The target is a bacterial HEAT repeat domain-containing protein, possibly a single domain of it.

Target sequence: MRDRYEPESAFVKAIIAEEVPLSGSEWADHNLQRLIELTRDDIVSNRDWAAFLLAQEDADTPAVRDALLHAASDREAIVRAEAVLGLAKRDALLA

Starting nanobody, numbered sequentially along the chain: EVQLVESGGGTVQPGGSLRLSCEVSGTSFDIYAMGWDRQAPGKQRELVATIFSAGITAYADSVKGRFAISRDKDKNTVYLEMNNLKPEDTAVYYCDVREVDLETRARYRSWGQGTQVTVSS

In silico complex, binder last:
């Protein structure tokens, strides 16, 4: 009884498939900004995946940290947990 | 095949306690979280508690301070201690496991058949 857990957003699906870059391209900053906005989406699977993908992103910018901080107060416990993990990873790298 | 075996459900009076257990086997990828969802009649399934492999826990607001999740890393077993139970906690409780394929970033959810918890006077 295993279900593949997928977001509803086609944009997020494209990031997972590595068809949409988050770094190393002239469009990467726009794509990263769109992903950050999805941490505030109405749909839980999109917020969950956005926090998860941001947590894995190497870029440590104020915008990413702010998005994870906001997600750490999400109404859904799983989104909060993903955000806390992402923030903890960044604090370890800065220490 | 992923197998999740829940136990520990039952009927208790308001204010009572129960301890749920779930043994997980047959996973194909890295387990990054284990937890409990519940579904009451006529309601949507909701997350109750989850514990990440790093030890971070998260709880639904309705159970904070009353429920405690823990994990035995050696056995891939997750526990839910439920205290001060209320009639609104009545539901089928499902153990779940969240896996990630580190190579592809694919994420998977698996869950068991559920165990009934009934809180009634």
């Amino acid at each position: 009884m295993r279900d593949r857990y997928e977001p509803e957003s086609a944009f997020v699906k494209a990031i997972i498939a590595e068809e949409v870059p988050l770094s190393g391209s002239e469009w990467a900053d726009h794509n990263l900004q769109r992903l950050i906005e999805l941490t505030r989406d109405d749909i839980v699977s999109n917020r969950d995946w956005a926090a998860f993908l941001l947590a894995q992103e190497d870029a440590d910018t104020p915008a990413v940290r702010d998005a994870l901080l906001h997600a750490a107060s999400d109404r859904e416990a799983i989104v909060r947990a993903e955000a806390v993990l992402g923030l903890a990873k960044r604090d370890a790298l800065l220490a | 095949e992923v197998q999740l075996v829940e136990s520990g459900g039952g009927t208790v009076q308001p204010g009572g306690s129960l301890r749920l257990s779930c043994e997980v086997s047959g996973t194909s990828f890295d387990i990054y979280a284990m937890g409990w969802d519940r579904q009451a009649p006529g309601k949507q399934r909701e997350l109750v508690a989850t514990i990440f492999s790093a030890g971070i826990t998260a709880y639904a607001d309705s159970v904070k301070g009353r429920f405690a999740i823990s994990r035995d890393k050696d056995k891939n077993t997750v526990y839910l201690e439920m205290n001060n139970l209320k009639p609104e906690d009545t539901a089928v409780y499902y153990c779940d496991v969240r896996e990630v394929d580190l190579e592809t970033r694919a994420r998977y959810r698996s869950w068991g058949q559920g165990t009934q918890v009934t809180v009634s006077s």

All structures and binding effects described here are predicted by computation, and none has been measured.

The first step mutates the binder's Ala58 to Lys in CDR2, where the alanine rests against target Ala77. The predicted effect is unfavorable for binding. No reliable bound arrangement emerges, perhaps because a long, charged side chain fits poorly where a methyl group sat. The starting sequence remains the working design.

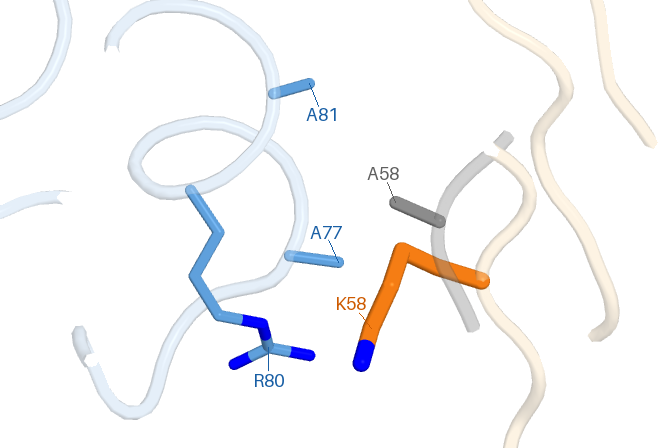
Ala58 to Lys near target Ala77, Arg80 and Ala81, with the old side chain gray, the new one orange and target residues blue. These views use one predicted model apiece and draw its polar contacts as dashes; a bond that most other predictions lack is treated as absent in the text.

The next step combines Tyr32 to Phe, Ile56 to Lys and Arg107 to Asn. Tyr32 in CDR1 grazes target Glu82, and Ile56 in CDR2 lies against target Val84 and Leu85. Arg107 in CDR3 forms salt bridges with target Asp48 and Glu82, contacts Tyr5, Trp49 and Phe52, and pairs its backbone with Tyr5.

The variant loses predicted affinity and is dropped. Its placement is uncertain. Removing arginine's charge and reach is a plausible cause, though the other mutations may contribute.

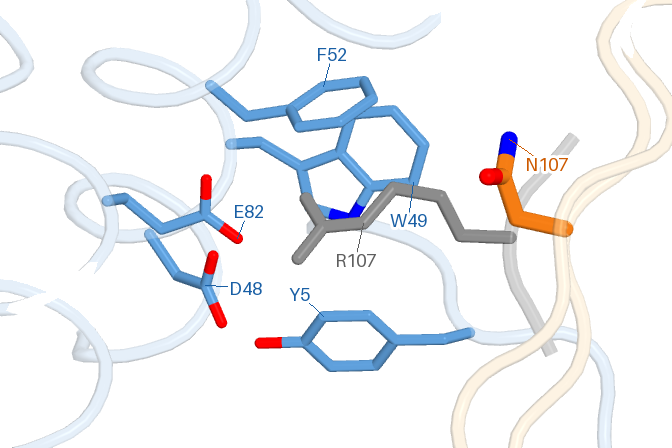
Arg107 to Asn, overlaid on the earlier pose, with target Tyr5, Asp48, Trp49, Phe52 and Glu82.

Glu99 to Tyr replaces a CDR3 residue that forms a salt bridge with target Arg2. Predicted affinity worsens. The variant cannot be placed with confidence, which suggests that the charge pair helps hold the loop against the target's N-terminal strand. Glu99 stays.

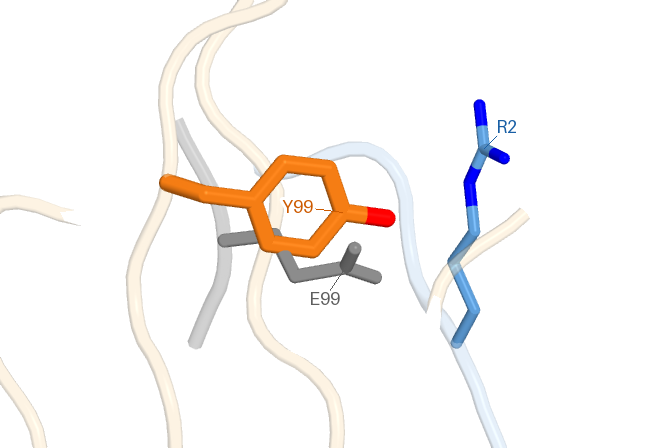
Glu99 to Tyr beside target Arg2.

Val100 to Asn alters the neighboring position, which only brushes target Phe52. Computationally, this binder compares favorably with the working design and replaces it. Asn100 sits more fully against that ring, while the binder's Phe29, Tyr59 and Arg98 lose contacts with target Arg2, Arg80 and Ile78, respectively. A small amide may suit a spot that has both an aromatic ring and the acidic Glu82 nearby.

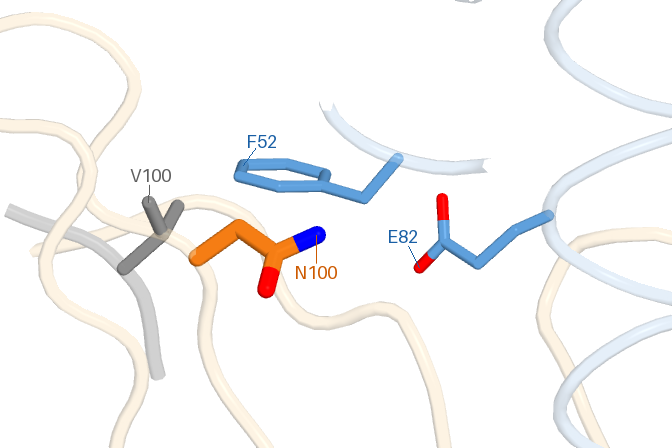
Val100 to Asn near target Phe52 and Glu82.

The following step pairs Ala54 to Met with Tyr108 to Glu. Ala54 in CDR2 touches target Ala81 and Leu85, while Tyr108 in CDR3 lies along target Arg2 and Arg4, hydrogen bonding to the latter. The pair is a predicted loss for binding and is set aside.

Met54 keeps only Leu85. Glu108 gains a salt bridge to Arg4 but gives up Arg2, and Asn100 slips off target Phe52. The new charge pair may not repay the lost packing, although neither mutation can be blamed separately.

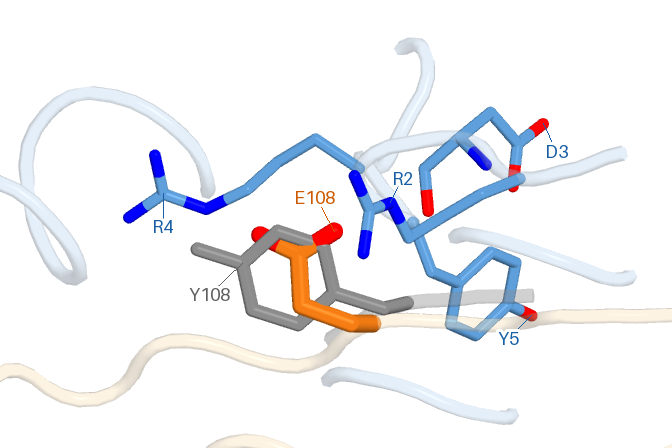
Tyr108 to Glu beside target Arg2, Asp3, Arg4 and Tyr5.

Tyr32 to Ile changes a CDR1 residue that now contacts target Ile78. The computed effect is favorable, and the mutation joins the working design. Ile32 meets target Leu85 instead, so a compact, branched hydrocarbon probably fits this nonpolar helix face better than an aromatic ring does.

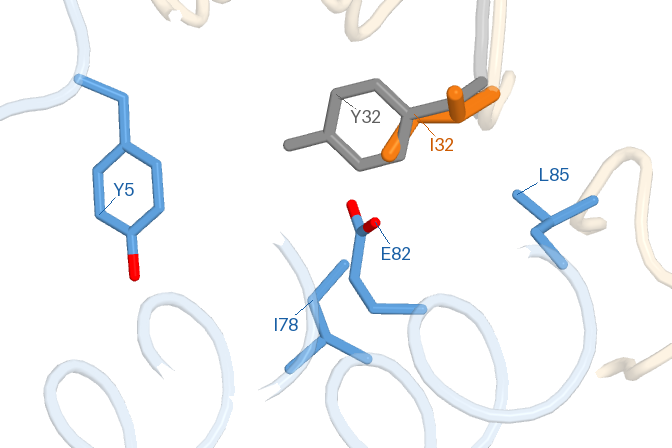
Tyr32 to Ile among target Tyr5, Ile78, Glu82 and Leu85.

Ala54 to Ile, Asp101 to Tyr and Leu102 to Pro come in one step. Ala54 currently touches target Ala81, Val84 and Leu85. In CDR3, Asp101 skims target Phe52 and Leu102 rests on it. The variant gains predicted affinity, and all three mutations are carried forward.

Ile54 meets the same partners with more nonpolar surface, Tyr101 lightly touches target Arg2 and Phe52, and Pro102 contacts Phe52 and Gln56. Arg105 and Arg107 also add packing against the target. Better filling and a proline-stiffened loop could both help, but their shares are unknown.

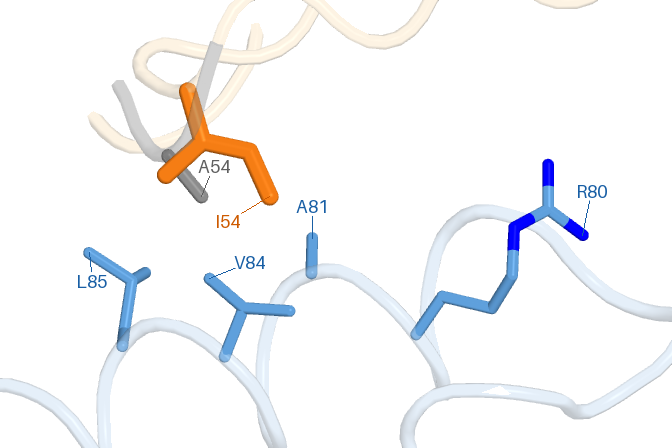
Ala54 to Ile near target Arg80, Ala81, Val84 and Leu85.

Arg109 to Lys affects a CDR3 residue whose backbone hydrogen bonds to target Asp3 and which also leans on Tyr5. Predicted affinity is maintained, and the working design keeps arginine. Lys109 preserves the backbone pairing but loses Tyr5, while the binder's Trp111 picks up target Arg2. The main chain seems to matter most here.

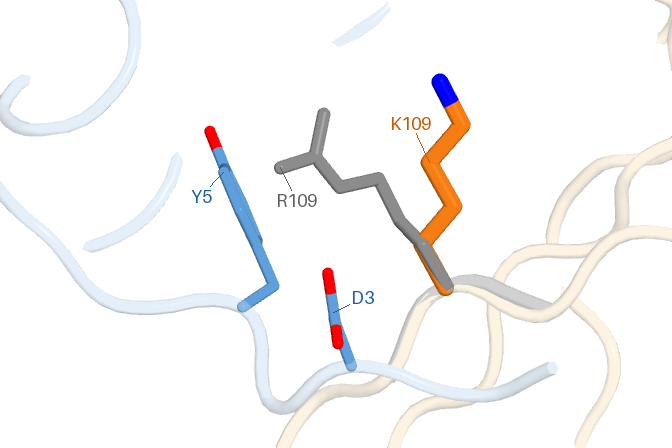
Arg109 to Lys beside target Asp3 and Tyr5.

Another step joins Ile56 to Lys, Tyr108 to Ile and Arg109 to Phe. Ile56 now contacts target Ala77 and Arg80, Tyr108 lies along Arg2 and Arg4, and Arg109 meets Asp3 and Tyr5. In the model, this binder compares very unfavorably with the working design and is discarded.

Lys56 scarcely reaches Arg80, whose like charge may repel it. Ile108 lacks the hydrogen bond to Arg4, Phe109 loses Tyr5, and the binder's Glu99 and Ser110 both release Arg2. New contacts, including a salt bridge from binder Asp30 to target Lys89, apparently cannot make up for these combined losses.

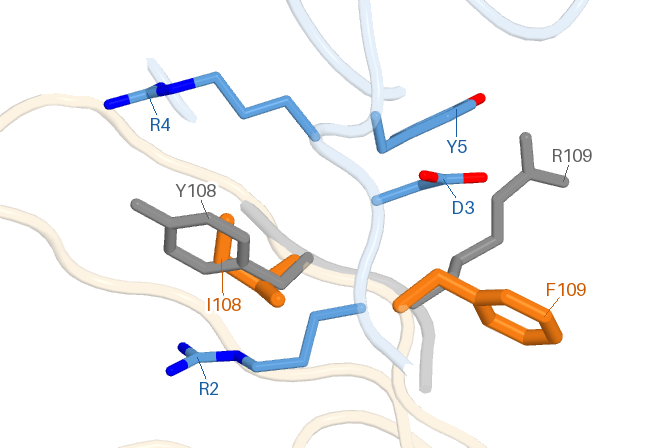
Tyr108 to Ile and Arg109 to Phe along target Arg2, Asp3, Arg4 and Tyr5.

Tyr101 to Arg is then tried with Arg107 to Thr. Tyr101 has only glancing contact with target Arg2 and Phe52, whereas Arg107 bridges Asp48 and Glu82 amid the target's aromatic rings. Together they are a large predicted loss for binding, and neither is kept. No dependable pose results. Threonine cannot supply those salt bridges, the likelier explanation, though Arg101 could also be repelled by target Arg2.

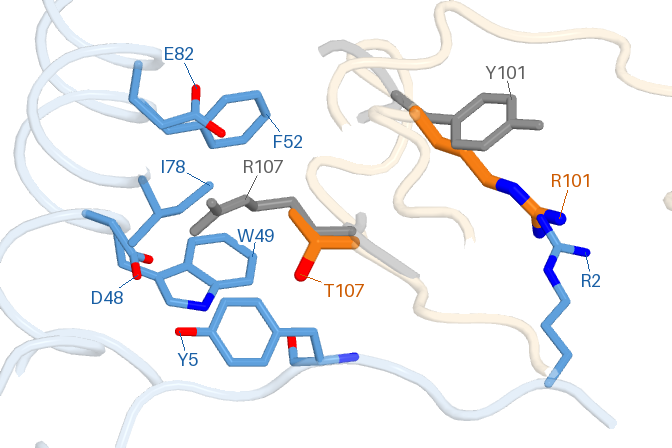
Arg107 to Thr and Tyr101 to Arg, overlaid on the earlier pose, with target Arg2, Tyr5, Asp48, Trp49, Phe52, Ile78 and Glu82.

Asp30 to Ser accompanies a return of Arg109 to Lys. Asp30 in CDR1 has no lasting contact with the target, and Arg109 still meets Asp3 and Tyr5. The predicted effect is favorable, so both mutations enter the working design.

Lys109 retains both partners this time, and Trp111 again reaches target Arg2. Because the lysine alone was neutral, the gain probably depends on Ser30, alone or in combination. Ser30 makes no stable contact either, so the contacts do not explain why.

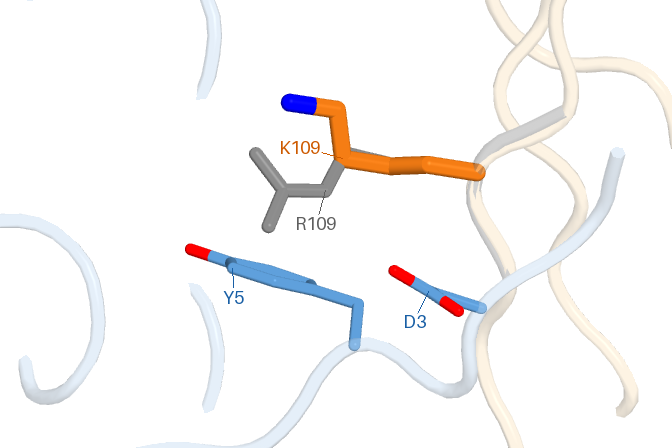
Arg109 to Lys, made together with Asp30 to Ser, beside target Asp3 and Tyr5.

The binder's own Phe52, in CDR2, covers target Ala77, Ile78 and Ala81, and the next mutation is Phe52 to Gly. This variant loses much of its predicted affinity and is rejected. Glycine makes no persistent contact, and Ile54 and Ile56 both lose target Ala81 as the surrounding contacts rearrange. The ring appears to anchor CDR2 on this helix.

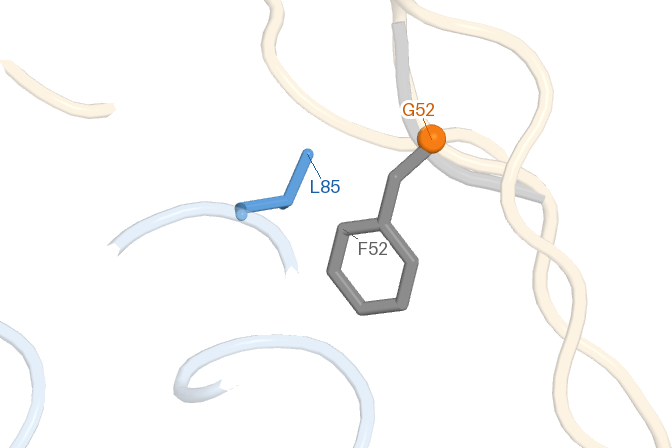
Binder Phe52 to Gly, with the old binder overlaid on the new pose and target Leu85 drawn.

Ile32 to Tyr and Phe52 to Tyr together alter the binder residues that meet target Leu85 and the Ala77, Ile78 and Ala81 patch. Predicted affinity worsens sharply, and the working design stands.

Tyr32 only grazes Ile78, Glu82 and Leu85. Tyr52 keeps the old contacts and adds a hydrogen bond to the Ile78 backbone, but the binder's Tyr101 loses a hydrogen bond to target Arg2. Undoing the earlier gain at position 32 probably accounts for part of the drop, and the added hydroxyl at 52 cannot be judged separately.

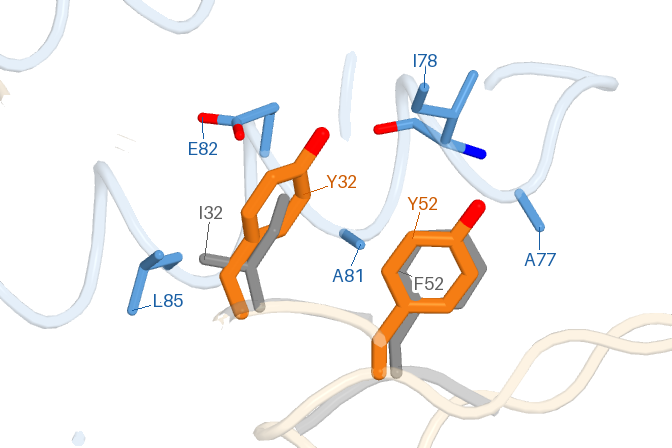
Binder Phe52 to Tyr and Ile32 to Tyr near target Ala77, Ile78, Ala81, Glu82 and Leu85.

Ser53 to Arg changes a CDR2 residue in faint contact with target Leu85. Computationally, the variant binds comparably to the working design, which keeps serine. Arg53 touches Leu85 just as lightly, suggesting that its extra length points away from the interface.

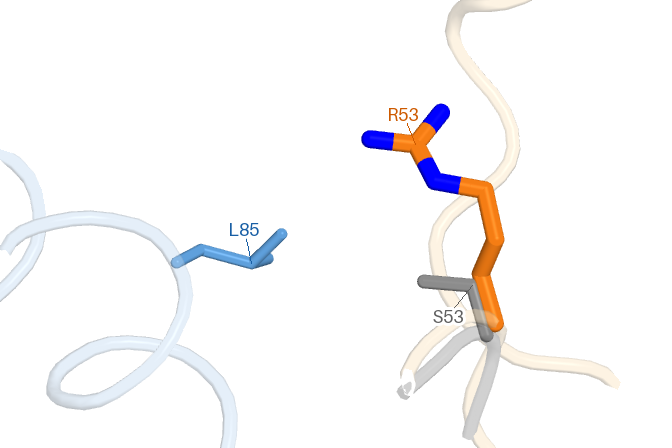
Ser53 to Arg near target Leu85.

Lys109 to Met removes the charge from the binder residue that pairs with target Asp3 and leans on Tyr5. The mutation is predicted to be binding-neutral and is not adopted. Met109 keeps both interactions, so a long, flexible side chain seems sufficient, charged or not.

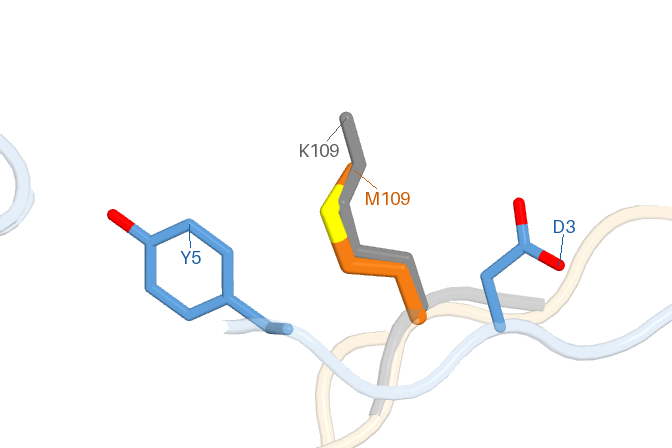
Lys109 to Met beside target Asp3 and Tyr5.

Tyr108 to Phe removes the hydroxyl from a binder residue that flanks target Arg2 and Arg4 and hydrogen bonds to Arg4. The computed effect is neutral, and tyrosine stays. Phe108 still lies against both arginines without the hydrogen bond, implying that the ring matters more than the hydroxyl.

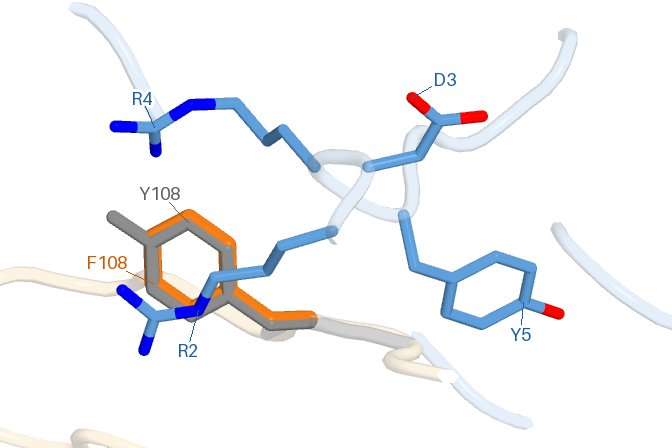
Tyr108 to Phe beside target Arg2, Asp3, Arg4 and Tyr5.

The best design overall carries Asp30 to Ser, Tyr32 to Ile, Ala54 to Ile, Val100 to Asn, Asp101 to Tyr, Leu102 to Pro and Arg109 to Lys. It is predicted to bind far better than the starting nanobody, with a confidently modelled interface.

Final sequence: EVQLVESGGGTVQPGGSLRLSCEVSGTSFSIIAMGWDRQAPGKQRELVATIFSIGITAYADSVKGRFAISRDKDKNTVYLEMNNLKPEDTAVYYCDVRENYPETRARYKSWGQGTQVTVSS

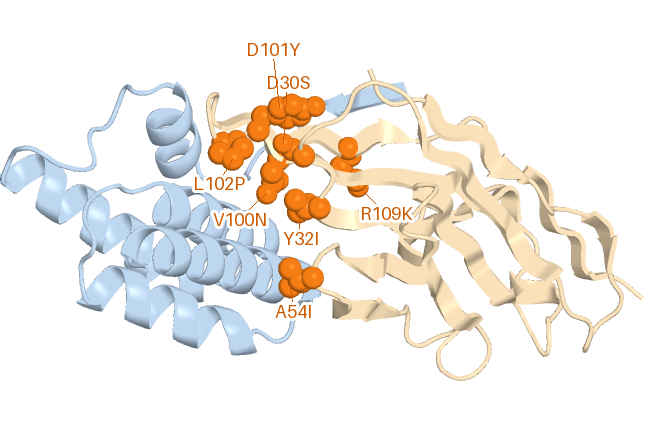
The final complex, with the target pale blue, the binder pale orange and side chains that differ from the start as orange spheres.

Against the target helix running from Ala77 to Leu85, the predictions favor nonpolar binder side chains: phenylalanine at 52 and isoleucine at 32, 54 and 56. In CDR3, they favor Arg107 between target Asp48 and Glu82, with Asn100 and Pro102 against target Phe52 and Asn100 also hydrogen bonding to Glu82. Along the target's N-terminal strand, they favor an acid at binder position 99 for Arg2, an aromatic ring at 108, and backbone pairing through 107, 109 and 111. Position 109 accepts Arg, Lys or Met, and 53 accepts Ser or Arg.

The predictions argue against removing the ring at binder position 52 or the charge at 99, and against lysine at 58. Lysine at 56, shorter residues at 107, nonaromatic residues at 108 and a return to an aromatic ring at 32 also look unfavorable, although those were tried only alongside other mutations.